Designing a binder for a DUF3887 domain-containing protein

The target is a DUF3887 domain-containing protein from Prevotellaceae, shown here as one chain: MKKISIKDILKGVVAVIAAATLSSCGEKTQSEKVIKDFIETYSIHKDYSNINFSKIDSTFYLKQKDIAKMLENKAIKQIYNSNYKFPAYKDGDKLIFIKVDYVAADGKKHTQTFYLDKDIKTVVAVKEN
The binder is a 63-residue minibinder, and it starts from this sequence: MSKKDYEKFKKLWEKYRSQYPEYKSLEEFLAYLVKKAEKKGAKNGYDYLKSLPEKELEAFVNE

Folding the sequences together gives this model.
């Protein structure tokens, strides 16, 4: 008969708490962190001020061609001129999106819509609005 | 806004709204296009958009 230790119980409780922190309220906070980290890592400006996030939302209706057009945008190619490789996208995949307003380090204002994967781990696309 | 202009912009929005899920109404989408035109040098973005034939307006959306 397997004996359940206090460590096993604590590991289970920690796992449940971690899963609970991925609720819908946590999804917005996680999205904001992913986006801030992305800008800080891959933007040629590395920094921002006056950042403001819209409500988080989702879509299933973007096409690969729509994503490609966003990423071929001149401003996006200039701002995110780095070795970041945008992940593959399949038509009908769920994307989490949020619209972001910020001032880049060069003083220019941007409105960009970020599209994240369903697990809120990866930036799939960025649109310059 | 004239009825002719309204119908032109409504038709445009209905065609492109799935590509712009961040905009929830014709008014929000149109405000975006006005700002886009002004970033590109238009003195009055709305007057610029009104002046475009339907094909050129679609091309503008896709720039």
Nobody has measured binding here; every structure and every effect I describe is computed by a structure prediction model.

1. The first design carries one edit, glutamate 22 to proline. Glu22 sits in the loop after the binder's first helix. It packs against the target's Phe97, Lys99, Thr113 and Lys127, hydrogen-bonds to Thr113, Tyr115 and Asn129, and forms a salt bridge with Lys127. The proline variant's predicted affinity for the target decreases sharply, so the starting design remains the current lead. The model finds no reliable placement for Pro22. A likely reason is that proline's side chain has neither the charge nor the hydrogen-bonding groups that glutamate uses here.

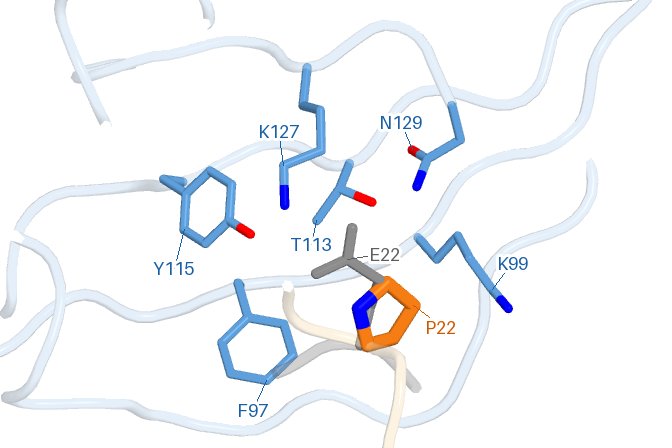
Glutamate 22 to proline, with the variant laid onto the earlier design's pose: old side chain gray, new one orange, and target residues Phe97, Lys99, Thr113, Tyr115, Lys127 and Asn129 blue. Throughout, dashed lines are the polar contacts of just the one model drawn; the text goes by what most predictions agree on, which may be fewer bonds.

2. The next design changes two residues of the current lead: glutamate 22 to histidine and tyrosine 32 to threonine. We have just met Glu22 and its contacts. Tyr32, in the second helix, packs against the target's Asn129. Should both edits be made, recognition of the target is predicted to deteriorate badly, and the lead stays put. Neither new side chain is placed with confidence. Histidine lacks glutamate's negative charge and threonine lacks tyrosine's ring, so either change could plausibly hurt, and the pair cannot tell us which matters more.

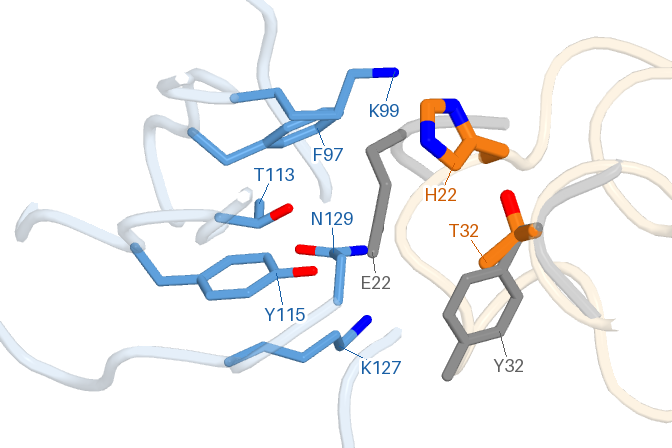
Glutamate 22 to histidine and tyrosine 32 to threonine, with the variant laid onto the earlier design's pose, near target residues Phe97, Lys99, Thr113, Tyr115, Lys127 and Asn129.

3. Now we move to the fourth helix, with asparagine 62 to proline. In the current lead, Asn62 hydrogen-bonds to the target's Lys69. Were the binder to take on this proline, the predicted result would be a severe loss of binding. The edit is dropped. The model gives no dependable position for Pro62, whose side chain cannot replace asparagine's hydrogen bond to Lys69, and that probably contributes.

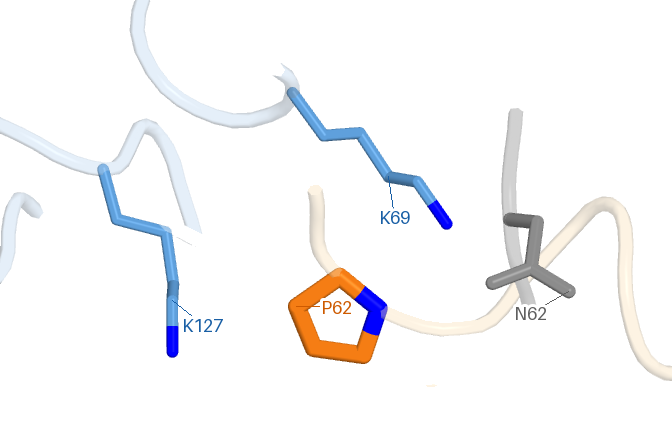
Asparagine 62 to proline, with the variant laid onto the earlier design's pose, near target residues Lys69 and Lys127.

4. The same position returns in a design with two edits, tryptophan 13 to tyrosine and asparagine 62 to aspartate. Trp13, in the first helix, has no lasting contact with the target, while Asn62 still holds its hydrogen bond to Lys69. This double variant probably binds more strongly, by a clear margin in the prediction, and it becomes the current lead. Asp62 now forms a salt bridge with Lys69, and the binder's Gln19 gains a hydrogen bond to the same lysine. Opposite charges meeting at Lys69 may well help, but the edits came together, and Tyr13 touches nothing steadily either, so the credit stays shared.

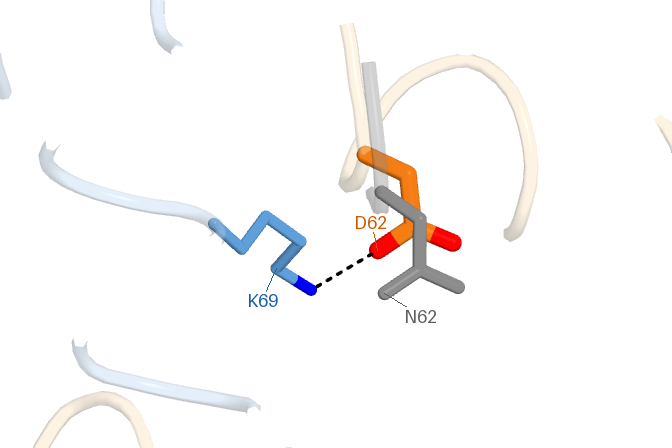
Asparagine 62 to aspartate, near target residue Lys69.

5. From this new lead, the next design takes proline 21 to histidine and glutamate 63 to valine. Pro21, in the loop beside Glu22, packs against the target's Thr59, Phe97 and Tyr115. Glu63, at the binder's C-terminus, makes only slight contact with the target's Asn73. The double variant's predicted affinity for the target decreases greatly, and the lead is unchanged. Neither replacement settles into a trustworthy position. Histidine is larger and more polar than proline, which may suit this patch poorly, though valine 63 is not ruled out as a contributor.

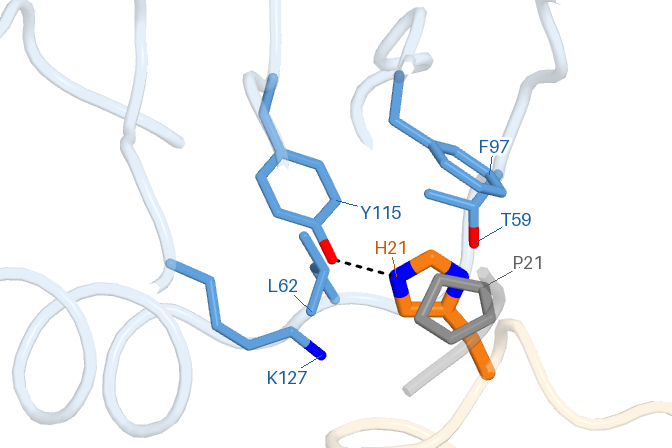
Proline 21 to histidine, near target residues Thr59, Leu62, Phe97, Tyr115 and Lys127.

6. Proline 21 changes again, this time to aspartate, together with glutamate 54 to lysine. Pro21 has the same three packing partners as before. Glu54, in the fourth helix, has no stable contact with the target. Should these edits be made, recognition of the target is expected to deteriorate severely, so the lead carries on as it was. Both new side chains are left without a confident location. A charged aspartate is a doubtful partner for the ring of Phe97, but the effect of lysine 54 is not separated from it.

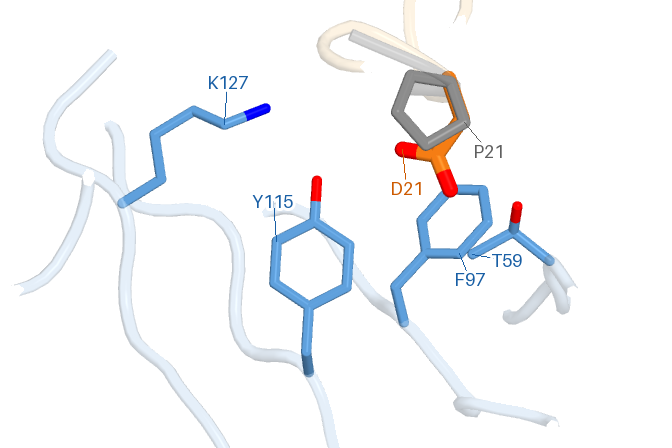
Proline 21 to aspartate, with the variant laid onto the earlier design's pose, near target residues Thr59, Phe97, Tyr115 and Lys127.

7. One residue back in the loop, the edit is tyrosine 20 to arginine. In the current lead, Tyr20 packs against the target's Lys127. Were the binder to take on arginine here, the predicted result would be a large loss of binding, and tyrosine stays. The model cannot say with confidence where Arg20 goes. Arginine gives up the aromatic ring and brings a second positive charge near Lys127, which is a plausible source of the trouble.

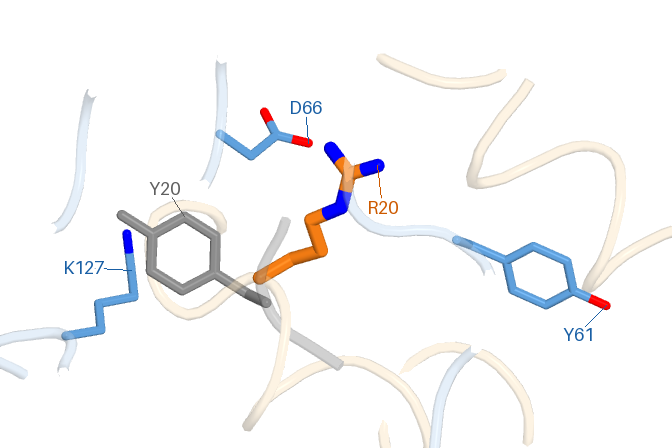
Tyrosine 20 to arginine, near target residues Tyr61, Asp66 and Lys127.

8. Next, two neighbors become glutamine at once: tyrosine 20 to glutamine and proline 21 to glutamine. Between them, the old residues cover Lys127, on Tyr20's side, and Thr59, Phe97 and Tyr115, on Pro21's side. This variant probably binds far less strongly, according to the model, and the current lead survives. Neither glutamine has a well-defined place. The loop loses a ring at one position and a compact nonpolar residue at the other, and both losses may count, in proportions we cannot know.

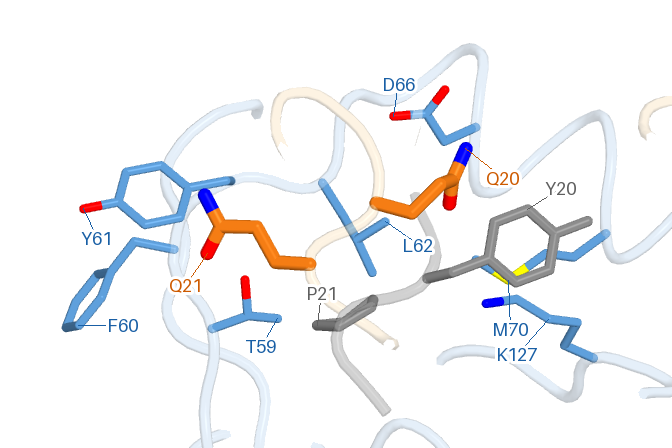
Tyrosine 20 to glutamine and proline 21 to glutamine, with the variant laid onto the earlier design's pose, near target residues Thr59, Phe60, Tyr61, Leu62, Asp66, Met70 and Lys127.

9. In the second helix, the edit is lysine 39 to arginine. Lys39 uses its side chain to hydrogen-bond to the backbone of the target's Asn129. The arginine variant's predicted affinity for the target increases clearly, and Arg39 joins the current lead. The listed contact is the same as before, a side-chain hydrogen bond to the Asn129 backbone. Positive charge is kept too, so the contacts alone do not explain the gain.

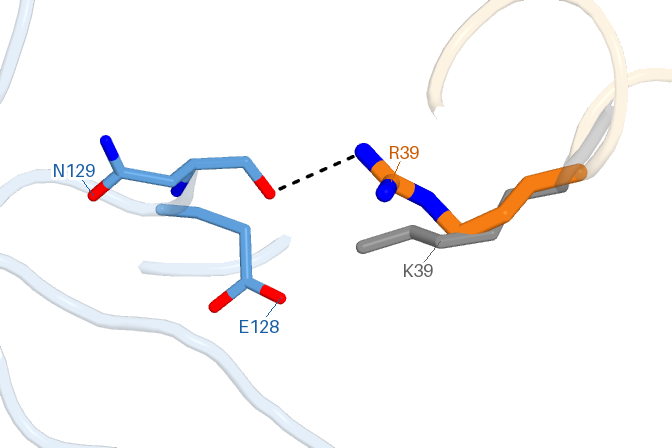
Lysine 39 to arginine, near target residues Glu128 and Asn129.

10. The first helix is next, with glutamine 19 to tyrosine. In the current lead, Gln19 packs against the target's Asp66, hydrogen-bonds to Lys69, and makes a hydrogen bond to Lys127 through its own backbone. Should this edit be made, recognition of the target is predicted to improve clearly, and Tyr19 is carried forward. It packs against Asp66, Lys69, Met70 and Lys127 and keeps the backbone hydrogen bond, while Asp62 now also packs against Lys69. The side-chain hydrogen bond to Lys69 is gone, so the broader contact of a large aromatic ring probably outweighs it.

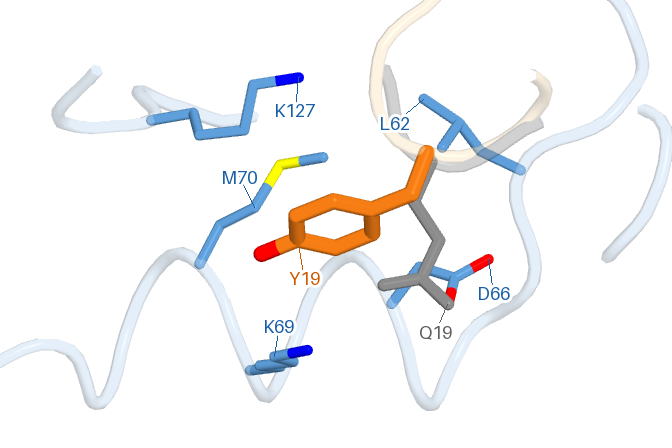
Glutamine 19 to tyrosine, near target residues Leu62, Asp66, Lys69, Met70 and Lys127.

11. Back to the loop, with proline 21 to valine as the only edit. The proline still packs against Thr59, Phe97 and Tyr115. Were the binder to take on valine, the model expects a heavy loss of binding, and the lead keeps its proline. Val21 retains only Phe97, and the neighboring Glu22 loses its hydrogen bond to Tyr115. Valine is nonpolar too, so greasiness alone does not seem to be enough at this position.

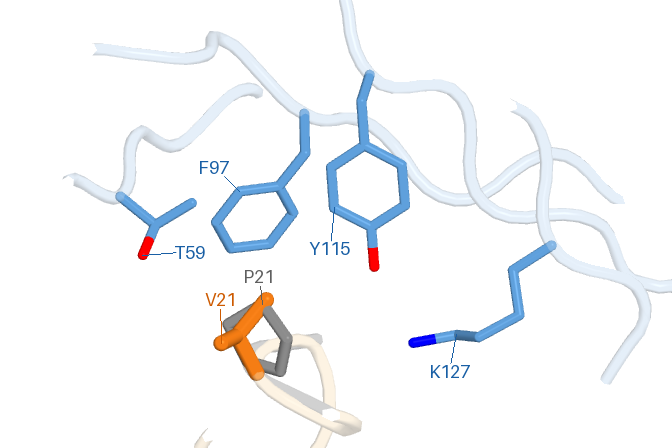
Proline 21 to valine, near target residues Thr59, Phe97, Tyr115 and Lys127.

12. This design pairs glutamate 22 to aspartate with lysine 24 to histidine. Glu22 packs against Phe97, Lys99 and Thr113, hydrogen-bonds to Thr113, Tyr115 and Asn129, and pairs with Lys127. Lys24, further along the loop, forms a salt bridge with the target's Asp57. The double variant probably binds much less strongly, so neither edit is kept. Both new residues lack a confident placement. Aspartate keeps the charge but is shorter, and histidine is a less dependable positive charge than lysine; either could be responsible.

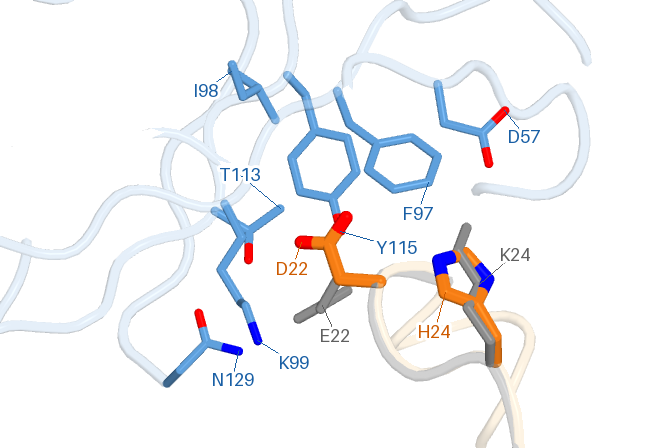
Glutamate 22 to aspartate and lysine 24 to histidine, with the variant laid onto the earlier design's pose, near target residues Asp57, Phe97, Ile98, Lys99, Thr113, Tyr115 and Asn129.

13. Proline 21 to methionine comes next, on its own. The residue being replaced has its usual partners, Thr59, Phe97 and Tyr115. The methionine variant's predicted affinity for the target decreases, plainly but less drastically than with valine, and the lead stands. Met21 reaches all three partners, and Tyr23 gains packing against Lys99 and Asn129. Yet Glu22 loses its hydrogen bond to Tyr115, and Asp62 loses its packing against Lys69. The disturbance to these neighbors may explain the cost.

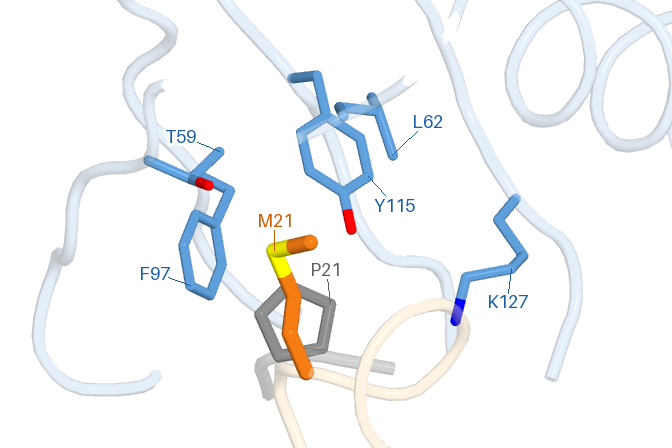
Proline 21 to methionine, near target residues Thr59, Leu62, Phe97, Tyr115 and Lys127.

14. Now tyrosine 23 to glutamate. Tyr23 lies in the same loop and hydrogen-bonds to the target's Asn129. Should this edit be made, recognition of the target is predicted to deteriorate strongly, and tyrosine is retained. Glu23 forms a new salt bridge with Lys99, but the bond to Asn129 disappears. The extra charge pairing apparently does not make up for what tyrosine supplied.

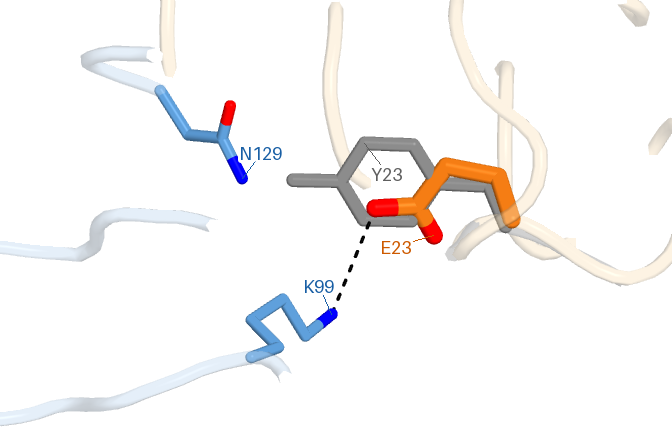
Tyrosine 23 to glutamate, near target residues Lys99 and Asn129.

15. Tyrosine 19 to phenylalanine removes a single hydroxyl group. Tyr19 packs against Asp66, Lys69, Met70 and Lys127, with its backbone hydrogen bond to Lys127. Were the binder to take on phenylalanine, the predicted result would be essentially no change in binding, and the lead keeps tyrosine. Every listed contact of residue 19 is preserved. This suggests that the ring does the work and the hydroxyl adds little.

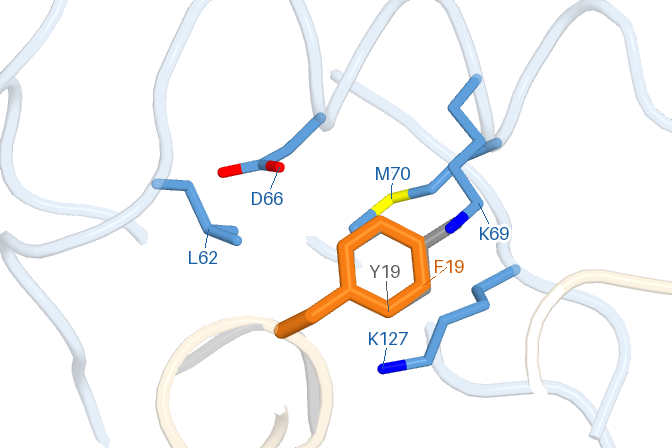
Tyrosine 19 to phenylalanine, near target residues Leu62, Asp66, Lys69, Met70 and Lys127.

16. Two residues now revert together: tyrosine 19 to glutamine and aspartate 62 to asparagine. Tyr19 has the broad packing just described, and Asp62 both packs against Lys69 and forms a salt bridge with it. This variant probably binds far less strongly, the model says, so both residues stay as they are in the lead. Gln19 keeps packing only against Asp66, regains a hydrogen bond to Lys69, and holds its backbone bond to Lys127. Asn62 has a hydrogen bond to Lys69 in place of the salt bridge. Less aromatic contact and less charge pairing probably both matter, but the shares remain open.

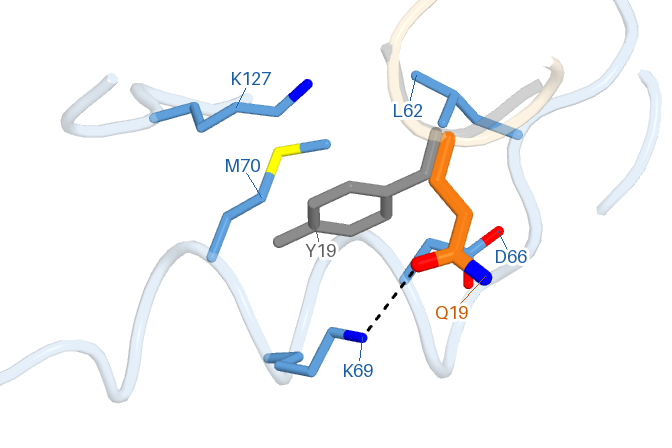
Tyrosine 19 to glutamine, near target residues Leu62, Asp66, Lys69, Met70 and Lys127.

17. Here the edit is tyrosine 23 to tryptophan, one aromatic residue for another. In the current lead, Tyr23 hydrogen-bonds to Asn129. The tryptophan variant's predicted affinity for the target decreases steeply, and the edit is set aside. Trp23 packs against Lys99 instead, without the bond to Asn129, and Glu22 loses its hydrogen bond to Tyr115. As with glutamate at this position, a new contact with Lys99 seems a poor trade for the one with Asn129.

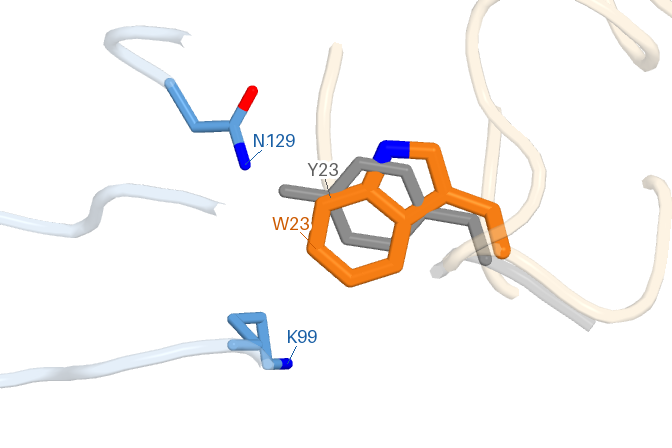
Tyrosine 23 to tryptophan, near target residues Lys99 and Asn129.

The best design overall is therefore the one carrying tyrosine 13, tyrosine 19, arginine 39 and aspartate 62, and its predicted binding is much stronger than that of the starting design: MSKKDYEKFKKLYEKYRSYYPEYKSLEEFLAYLVKKAERKGAKNGYDYLKSLPEKELEAFVDE

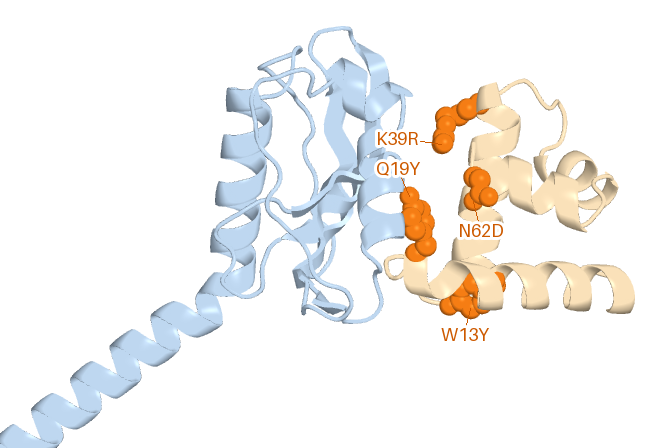
The whole final complex, with the target pale blue, the binder pale orange, and the side chains that differ from the start shown as orange spheres.

So what does this target want from a binder? The predictions favor a loop, residues 20 to 24, that is largely left alone. Position 21 favors proline against Thr59, Phe97 and Tyr115: valine and methionine each lose on their own, and the polar or charged replacements fail in company. Position 22 favors glutamate, negative and long enough to serve Lys127, Thr113, Tyr115 and Asn129. Proline fails there alone; histidine and aspartate fail alongside other edits. Position 23 favors tyrosine and its hydrogen bond to Asn129, since neither a charge nor a larger ring replaces it. Position 20 favors an aromatic residue beside Lys127, and a positive charge there is best avoided. Lysine 24, facing Asp57, and tyrosine 32, packing on Asn129, look worth keeping, but each was changed only together with Glu22.

The helices offer more room. Position 19 favors a large aromatic ring over Asp66, Lys69, Met70 and Lys127, and tyrosine and phenylalanine serve about equally well. Position 62 favors a negative charge facing Lys69, though aspartate was never tested alone; proline there is to be avoided. Position 39 favors arginine over lysine at the Asn129 backbone, for reasons the contacts do not reveal. In short, the predictions favor negative charge and aromatic surface near the target's lysines, with the loop's existing contacts undisturbed.